# Mutating a minibinder against an acyl-CoA dehydrogenase domain protein

The target was an acyl-CoA dehydrogenase/oxidase N-terminal domain-containing protein from Lactobacillaceae.

Target sequence: MTADKLAARNMLQRMIVDFTTNELAPLDMAIDKLGDYPDGLFQKVIDNGLLGMILPREFGGAAFDYESAAEALHHMAFGNASMAVTLEGHFKTIEQFLKYGNEKLNQKYLPSATNRIFAFSQTEASGGSNPAGISTRAVKQGDNWVITGDKIMITNGGLAQVYCVLAKTEDDEFVVFVVDQDMPGFQFGKR

Starting binder: SSSSSSSSSSDDDDDFDIMRIKDSDAEILAEVEERKSAIASSDSSSEDDIEELAKMLEDRIEKGDDLFFFDLIFVLIMLIIRR

Predicted structure:
């Protein structure tokens, strides 16, 4: 690890310790009782640059290495496990774009990852009985796709503005749809 | 009603915001997310179940499959919290 990387890692860890101690841990019981984050907490997450922790600099992120980010999430979890899970889901979804996206798609969405929460969608945890773990189907209807599932659960649902939805097409191909919550006409199908 | 639609044109993926992923990655991603959700939503998940998932993810990462790095981090955090 270079001196610059070590200094960056130490700065991140000091910031995370301060944030966890001063802003997150005092709210742990309230978050648990509410089942939600108090108003203003996510603005502090955004203002401290935490959403962009692993995001490449070309998209406005801080480009911390994954090991440093993991250390940060580990510490945050002792303050509030729900926030660590929220950020893990956000980072996991960013990784989907980095591995499977393209220049057009990444430029469209990843700059907003500094101030919008991303989520990866999957089947409901208690009802995911499909051997492949995928009950969500995508069916082409004319010029549109219709995405349906028995019990679709979205981690960070209600918090996230950009969703990666894993689905299987009629041809048994796996695709991930990127859905912005502001996109008109998007709805999950019901049975 | 059971369905709805998004905008965009024909059945070519160039007209949609989609990512095509390998079947093996997709199957594992779906299984991992299901098991993670069960762990996160239930105090009754055994430590052995969580350790099993961690082992699976560690094996994948050792083989160079970085896609699951943050999934492993989630599982390791859950082990620490439950201990």
């Amino acid at each position: 690890m270079t001196a610059d990387k070590l200094a960056a890692r130490n700065m991140l860890q000091r910031m995370i310790v301060d944030f966890t101690t001063n802003e997150l841990a005092p709210l742990d019981m309230a978050i648990d009782k509410l089942g939600d984050y108090p108003d203003g907490l996510f603005q502090k997450v955004i203002d401290n640059g935490l959403l962009g922790m692993i995001l490449p600099r070309e998209f406005g992120g801080a480009a911390f290495d994954y090991e440093s980010a993991a250390e940060a999430l580990h510490h945050m979890a002792f303050g509030n496990a729900s926030m660590a899970v929220t950020l893990e889901g956000h980072f996991k979804t960013i990784e989907q774009f980095l591995k499977y996206g393209n220049e057009k798609l990444n430029q469209k969405y990843l700059p907003s990852a500094t101030n919008r929460i991303f989520a990866f969608s999957q089947t409901e945890a208690s009802g995911g009985s499909n051997p492949a773990g995928i009950s969500t189907r995508a069916v082409k209807q004319g010029d549109n796709w219709v995405i349906t599932g028995d019990k679709i659960m979205i981690t960070n649902g209600g918090l996230a503005q950009v969703y990666c939805v894993l689905a299987k097409t009629e041809d048994d191909e796996f695709v991930v749809f990127v859905v912005d919550q502001d996109m008109p006409g998007f709805q999950f199908g019901k049975r | 009603s059971s369905s709805s639609s998004s905008s965009s044109s024909s059945d070519d993926d160039d007209d949609f915001d989609i990512m095509r992923i390998k079947d093996s990655d997709a199957e594992i991603l779906a299984e991992v997310e299901e098991r993670k959700s069960a762990i996160a939503s239930s105090d009754s998940s055994s430590e052995d179940d969580i350790e099993e998932l961690a082992k699976m993810l560690e094996d994948r990462i050792e083989k160079g499959d970085d896609l699951f790095f943050f999934d492993l981090i989630f599982v390791l955090i859950m082990l620490i919290i439950r201990r």

All structures and mutation effects described here were inferred from computational predictions, not measured.

## S3L and I73V

In the binder, loop residue S3 had no stable partner, while I73 in the third helix rested on target A70 and L73. The variant scored above the starting design and became the reference for comparison. L3 settled against target I152 and F186, and V73 kept both neighbours. The added hydrophobic contact may have helped, though neither mutation was tested alone.

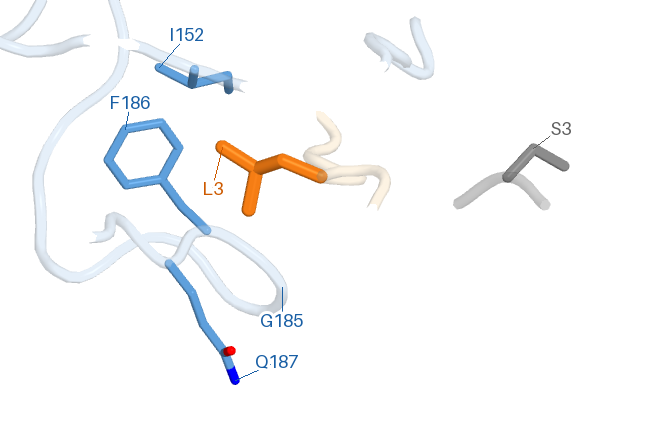
S3L near target I152 and F186, with the old side chain gray, the new one orange and target residues blue. Each close-up shows one of several predicted models, with close polar atoms joined by dashes; the discussion ignores those that don't recur across predictions.

## L3A and I21A

Alanines replaced L3, which touched target I152 and F186, and loop residue I21, which touched target Y100 and V176. Predicted binding was weaker. A3 had no lasting contact and A21 reached only target Y100, suggesting that methyl groups were too small to cover these patches.

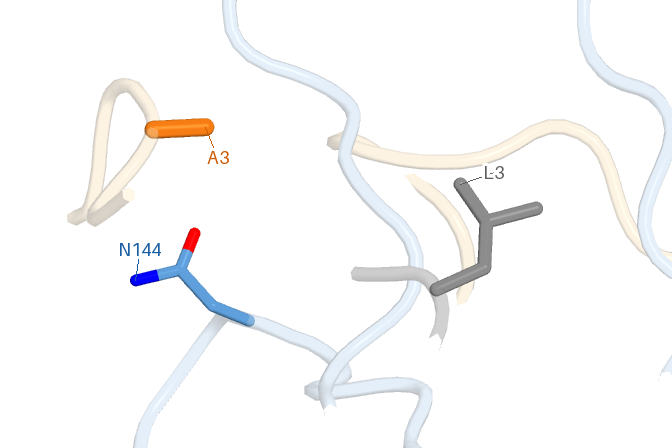
L3A, shown with target N144.

## D66E, D71Y and I77V

Loop residue D66 grazed target Y66 and E95. In the third helix, D71 formed a salt bridge with target K92, and I77 lay against target A77 and A84. The variant ranked far worse. E66 found no partner, V77 shifted to target A81 and V85, and Y71 touched target K92 without pairing with its charge, a plausible source of the damage.

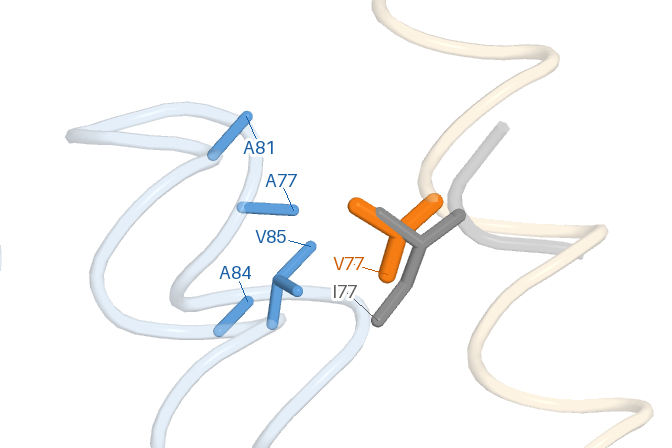
I77V among target A77, A81, A84 and V85.

## D71Q and F74K

Binder D71 paired with target K92 near the like-charged E88, while F74 covered target V85 and E88. Mutating both was predicted to impair binding severely. Q71 only brushed its neighbours, and K74 kept the ring's partners. Any relief from repulsion was apparently outweighed by losing the salt bridge, the aromatic ring or both.

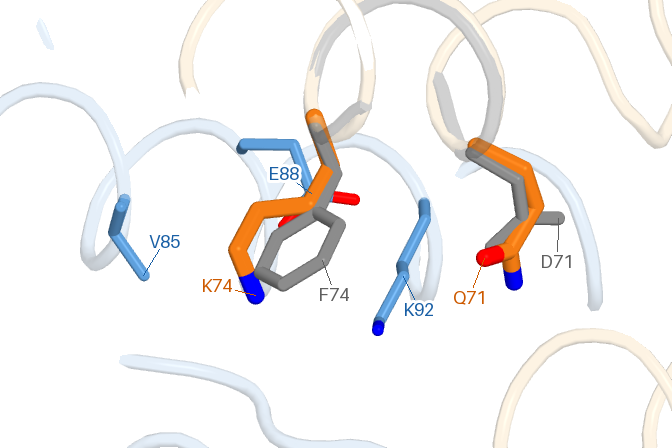
F74K and D71Q beside target V85, E88 and K92.

## A26R and R83Q

A26 in the binder's first helix sat against target F174, and the terminal R83 had no regular contact. This variant scored far below the reference. R26 gained a salt bridge to target D172, but binder D25 lost its bridge to target K99 and its packing against Y100. The bulky arginine may have displaced its neighbour.

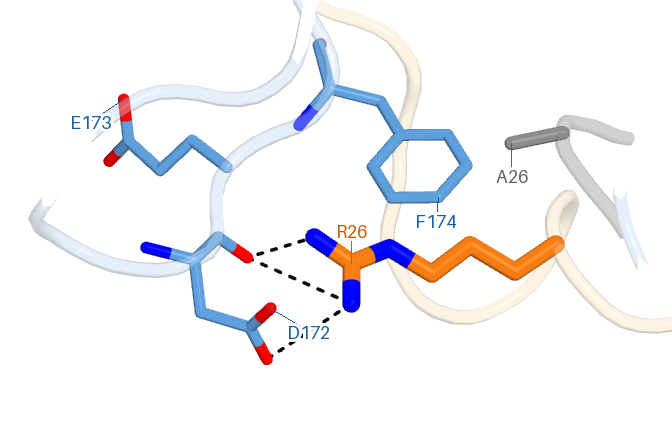
A26R with target D172, E173 and F174.

## F16Y and D66H

In the binder's loops, F16 leaned on target W145 and D66 skimmed target Y66 and E95. The ranking hardly changed, and the reference stayed. Y16 kept the tryptophan contact and added a hydrogen bond to target K140, while H66 remained peripheral. Both sites seemed to have some latitude.

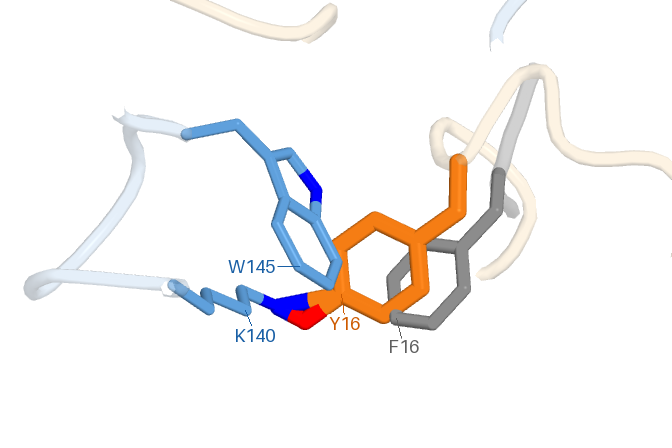
F16Y next to target K140 and W145.

## I21L, A30L and F70L

Binder I21 touched target Y100 and V176, A30 lay loosely near target I134, and F70 nestled among target I54, Y66, A69, F91 and K92. The triple-leucine variant underperformed in silico. L21 kept its partners and L30 gained packing, but L70 held only target Y66 and F91, and the binder shifted. An underfilled pocket or extra bulk at position 30 could explain the result.

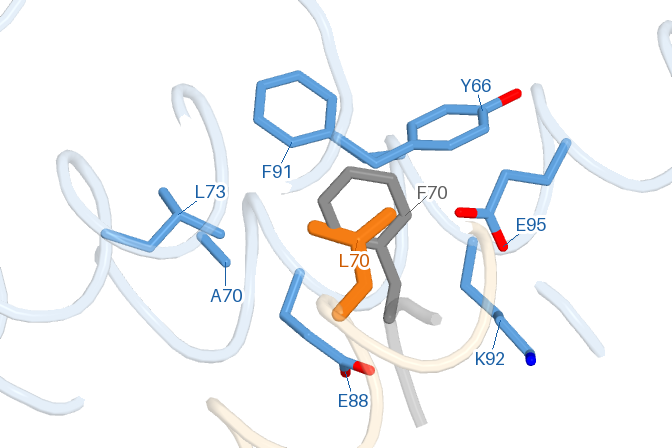
F70L amid target Y66, L73, F91 and K92.

## D14L and F74K

Loop residue D14 made a backbone hydrogen bond to target K104, and F74 lay over target V85 and E88. The pair ranked worse. L14 moved to target W145, while K74 hydrogen-bonded to target T155 and left V85. A charged side chain was probably a poor substitute for a ring beside that valine.

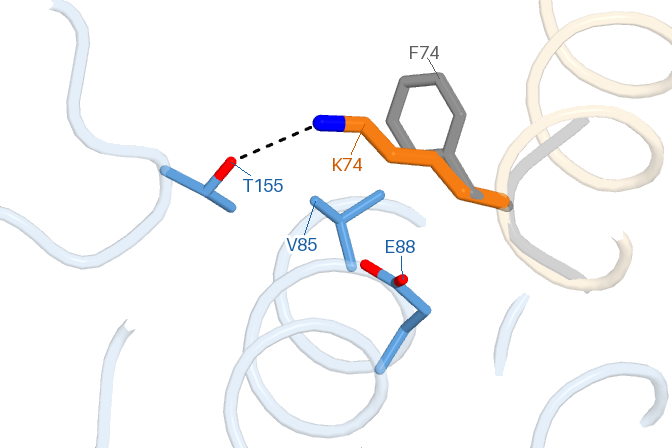
F74K with target V85, E88 and T155.

## S4I, D17N and D71L

In the binder's opening loop, S4 grazed the area around target I147, and D17 contacted target L105, K108 and Y109. Helical D71 bridged to target K92. Predicted binding was much weaker. I4 gained a backbone bond to target I147, but N17 and L71 gave up the salt bridges to target K108 and K92. Every replacement of D71 had accompanied a large drop, casting suspicion on that lost charge.

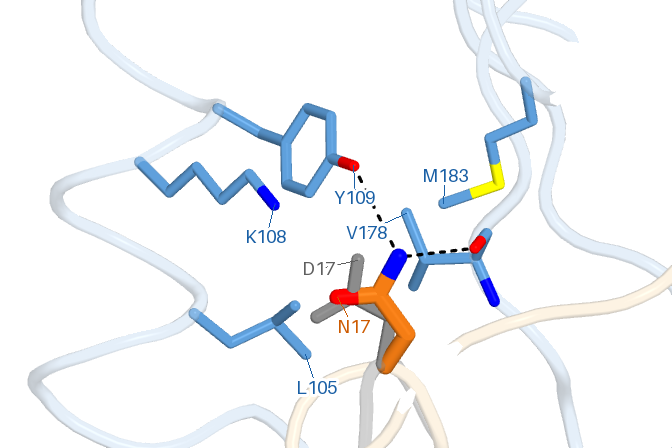
D17N near target L105, K108, Y109 and V178.

## D25L, S41G and F70E

In the first helix, D25 bonded to target K99 and Y100, while S41 had no fixed partner. Binder F70 filled the pocket by target F91. The variant fell far below the reference, and the binder could not be placed reliably. No contacts were available to explain this, though burying a glutamate and removing D25's polar bonds could both be costly.

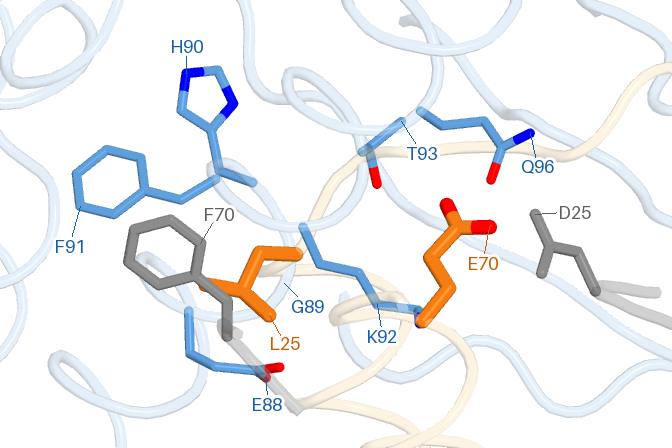
F70E and D25L overlaid on the reference pose, with target E88, F91, K92 and Q96.

## S7K, M19E and E33K

Loop residue S7 shared a backbone bond with target W145. M19, on the binder's strand, sat among target F97, Y100, L105 and V176, and E33 in the first helix paired with target K92. These mutations were predicted to impair binding greatly, leaving the arrangement uncertain. Chemistry suggests two causes: a charge in a greasy pocket and one lysine facing another.

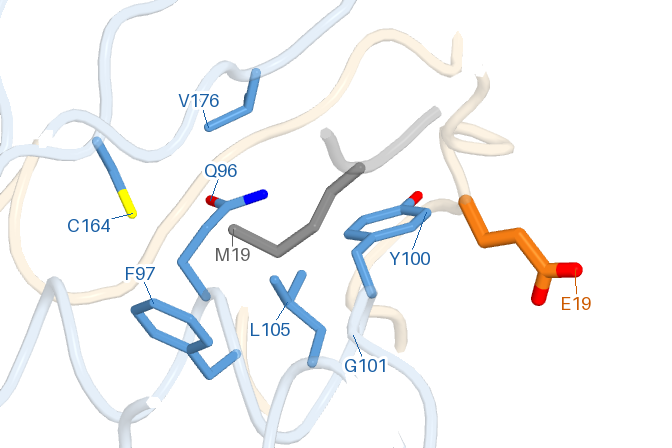
M19E overlaid on the reference pose, among target F97, Y100, L105 and V176.

## D23K, L67E and V73G

Binder D23 touched target F174, loop residue L67 lay along target Q96 and K99, and V73 met target A70 and L73. The variant underperformed badly in silico. No dependable complex emerged, so any reason is tentative, but two hydrophobic side chains were gone and glycine tends to destabilize helices.

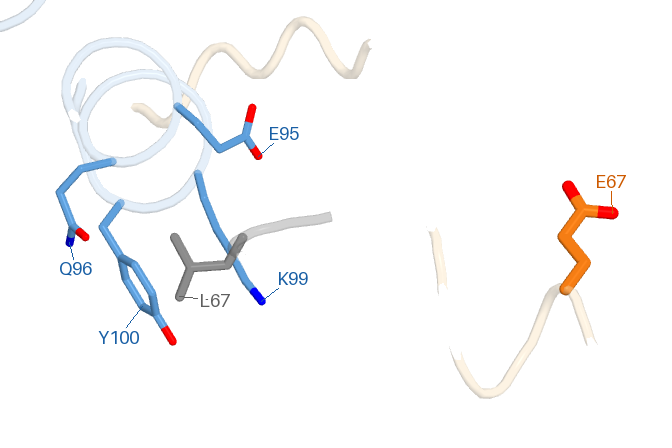
L67E overlaid on the reference pose, beside target E95, Q96, K99 and Y100.

## S4I, I21V and D65N

Three binder loop residues changed: S4, loosely near target I147; I21, against target Y100 and V176; and D65, salt-bridged to target K99. This variant outperformed the reference in silico and replaced it. I4 made only light contact, V21 kept both partners, and N65 hydrogen-bonded to the same lysine. Binder L67 also reached target E95, but these small differences did not clearly explain the gain.

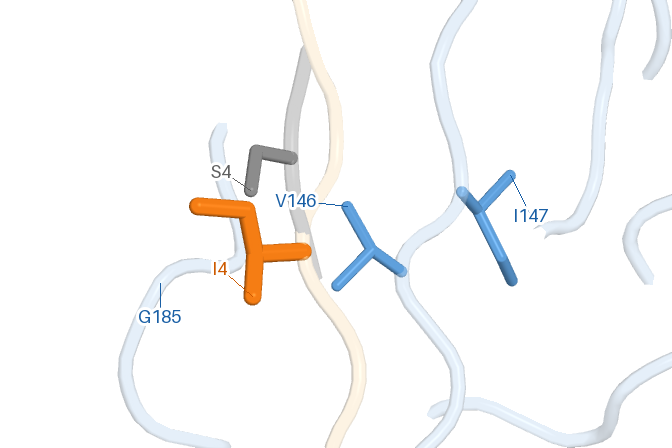
S4I near target V146, I147 and G185.

## D25N, E33A and K36L

Along the first helix, D25, E33 and K36 formed salt bridges with target K99, K92 and E88, respectively. With all three neutralized, the design ranked far worse. N25 retained a hydrogen bond to target Y100, but A33 and L36 scarcely reached the surface. This helix probably depended on complementary charges.

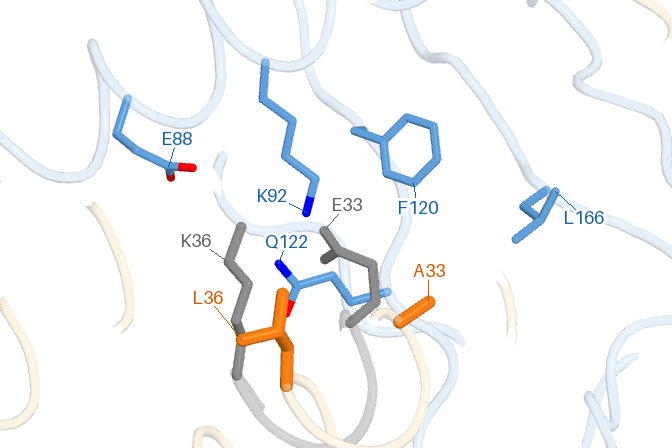
E33A and K36L with target E88, K92, F120 and Q122.

## S1E and E33H

The binder's terminal S1 brushed target G149 and D150, while E33 engaged target K92, F120 and Q122. The variant scored below the reference. E1 stayed marginal. H33 kept much of the packing and bonded to the backbone of target M153, which apparently did not compensate for the lost salt bridge.

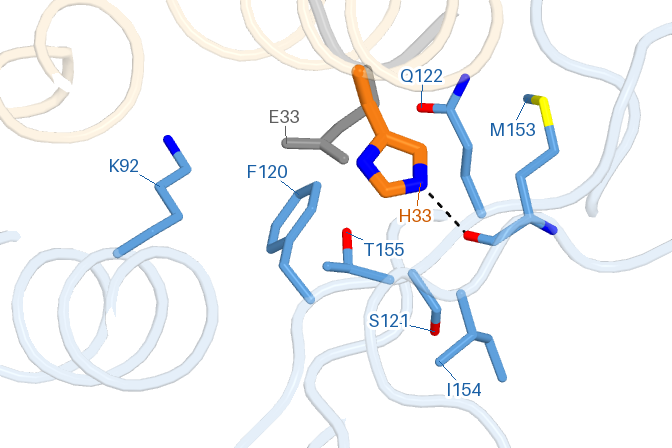
E33H among target K92, F120, Q122 and M153.

## D25W and A26G

Binder D25 held target K99 and Y100, and A26 rested on target F174. Predicted binding weakened sharply. W25 and G26 made only glancing contacts. Tryptophan could not reproduce the charge pairing, and glycine may have loosened the helix.

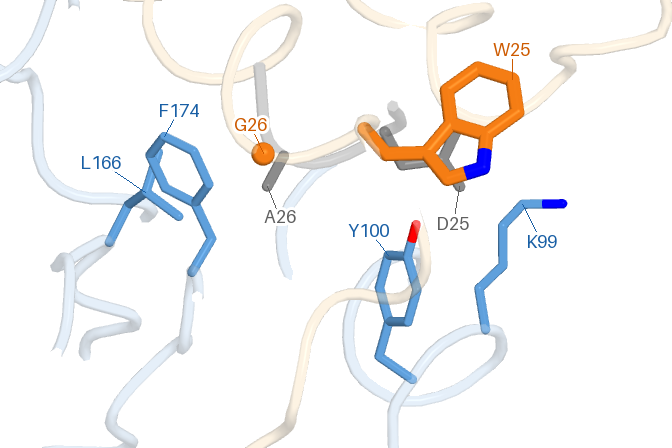
D25W and A26G near target K99, Y100, L166 and F174.

## F16M, M19Y and V73R

Binder F16 touched target K140 and W145, M19 occupied the pocket by target F97, and V73 met target A70 and L73. The variant ranked far below the reference. M16 moved to target F177, Y19 hydrogen-bonded to target Q96 but lost F97 and G101, and R73 lost target L73. The larger side chains at 19 and 73 may have fitted poorly.

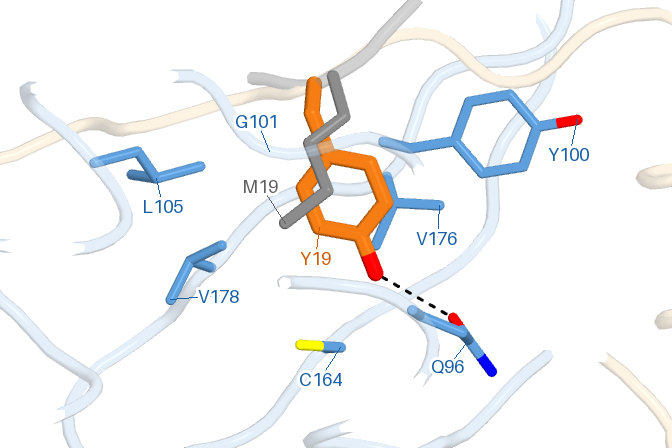
M19Y among target Q96, Y100, L105 and V176.

## D14R, D17L and I18V

Binder D14 grazed target K104, D17 bonded to target K108 and Y109, and strand residue I18 lay on target F177. Predicted binding was essentially unchanged, so the reference stood. R14 reached target D143. L17 lost its side-chain bonds but kept the backbone bond to target V178, and both it and V18 found new hydrophobic partners. Gains and losses may have cancelled.

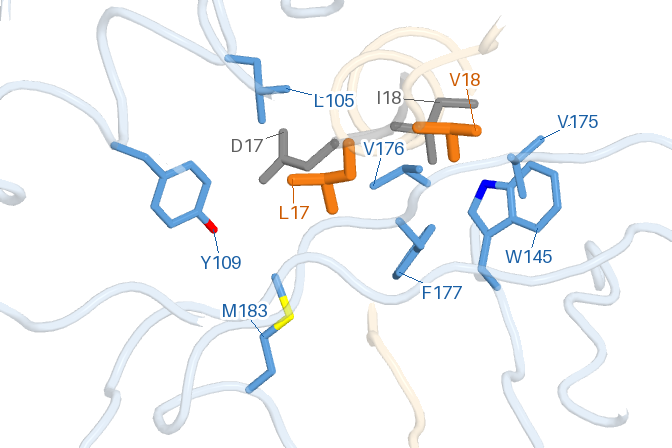
D17L and I18V with target Y109, W145, F177 and M183.

## The final design and what the target wants

The best design carried S3L, S4I, I21V, D65N and I73V. It ranked far better than the start and had a confidently predicted interface.

Final binder: SSLISSSSSSDDDDDFDIMRVKDSDAEILAEVEERKSAIASSDSSSEDDIEELAKMLEDRIEKGNDLFFFDLVFVLIMLIIRR

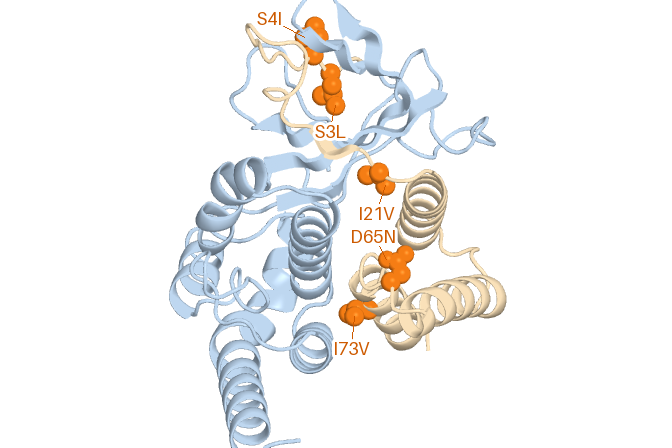
The final complex, with the target pale blue, the binder pale orange and mutated side chains as orange spheres.

Because mutations came in groups, individual roles remain inferences. The predictions favored a binder strand paired with the target's backbone around V176 and V178, with methionine at 19 filling the adjacent pocket. They also favored phenylalanines at binder positions 70 and 74, aliphatic residues at 3, 21, 67, 73 and 77, and a small alanine at 26.

Around that packing, the preferred designs matched the target's charges: binder D25 with target K99, binder E33 and D71 with target K92, and binder K36 with target E88. Binder positions 14, 16 to 18, 65 and 66 tolerated some change. The predictions argued against putting charges on the hydrophobic anchors, placing glycine at helical contacts, or trading the helices' salt bridges for extra bulk.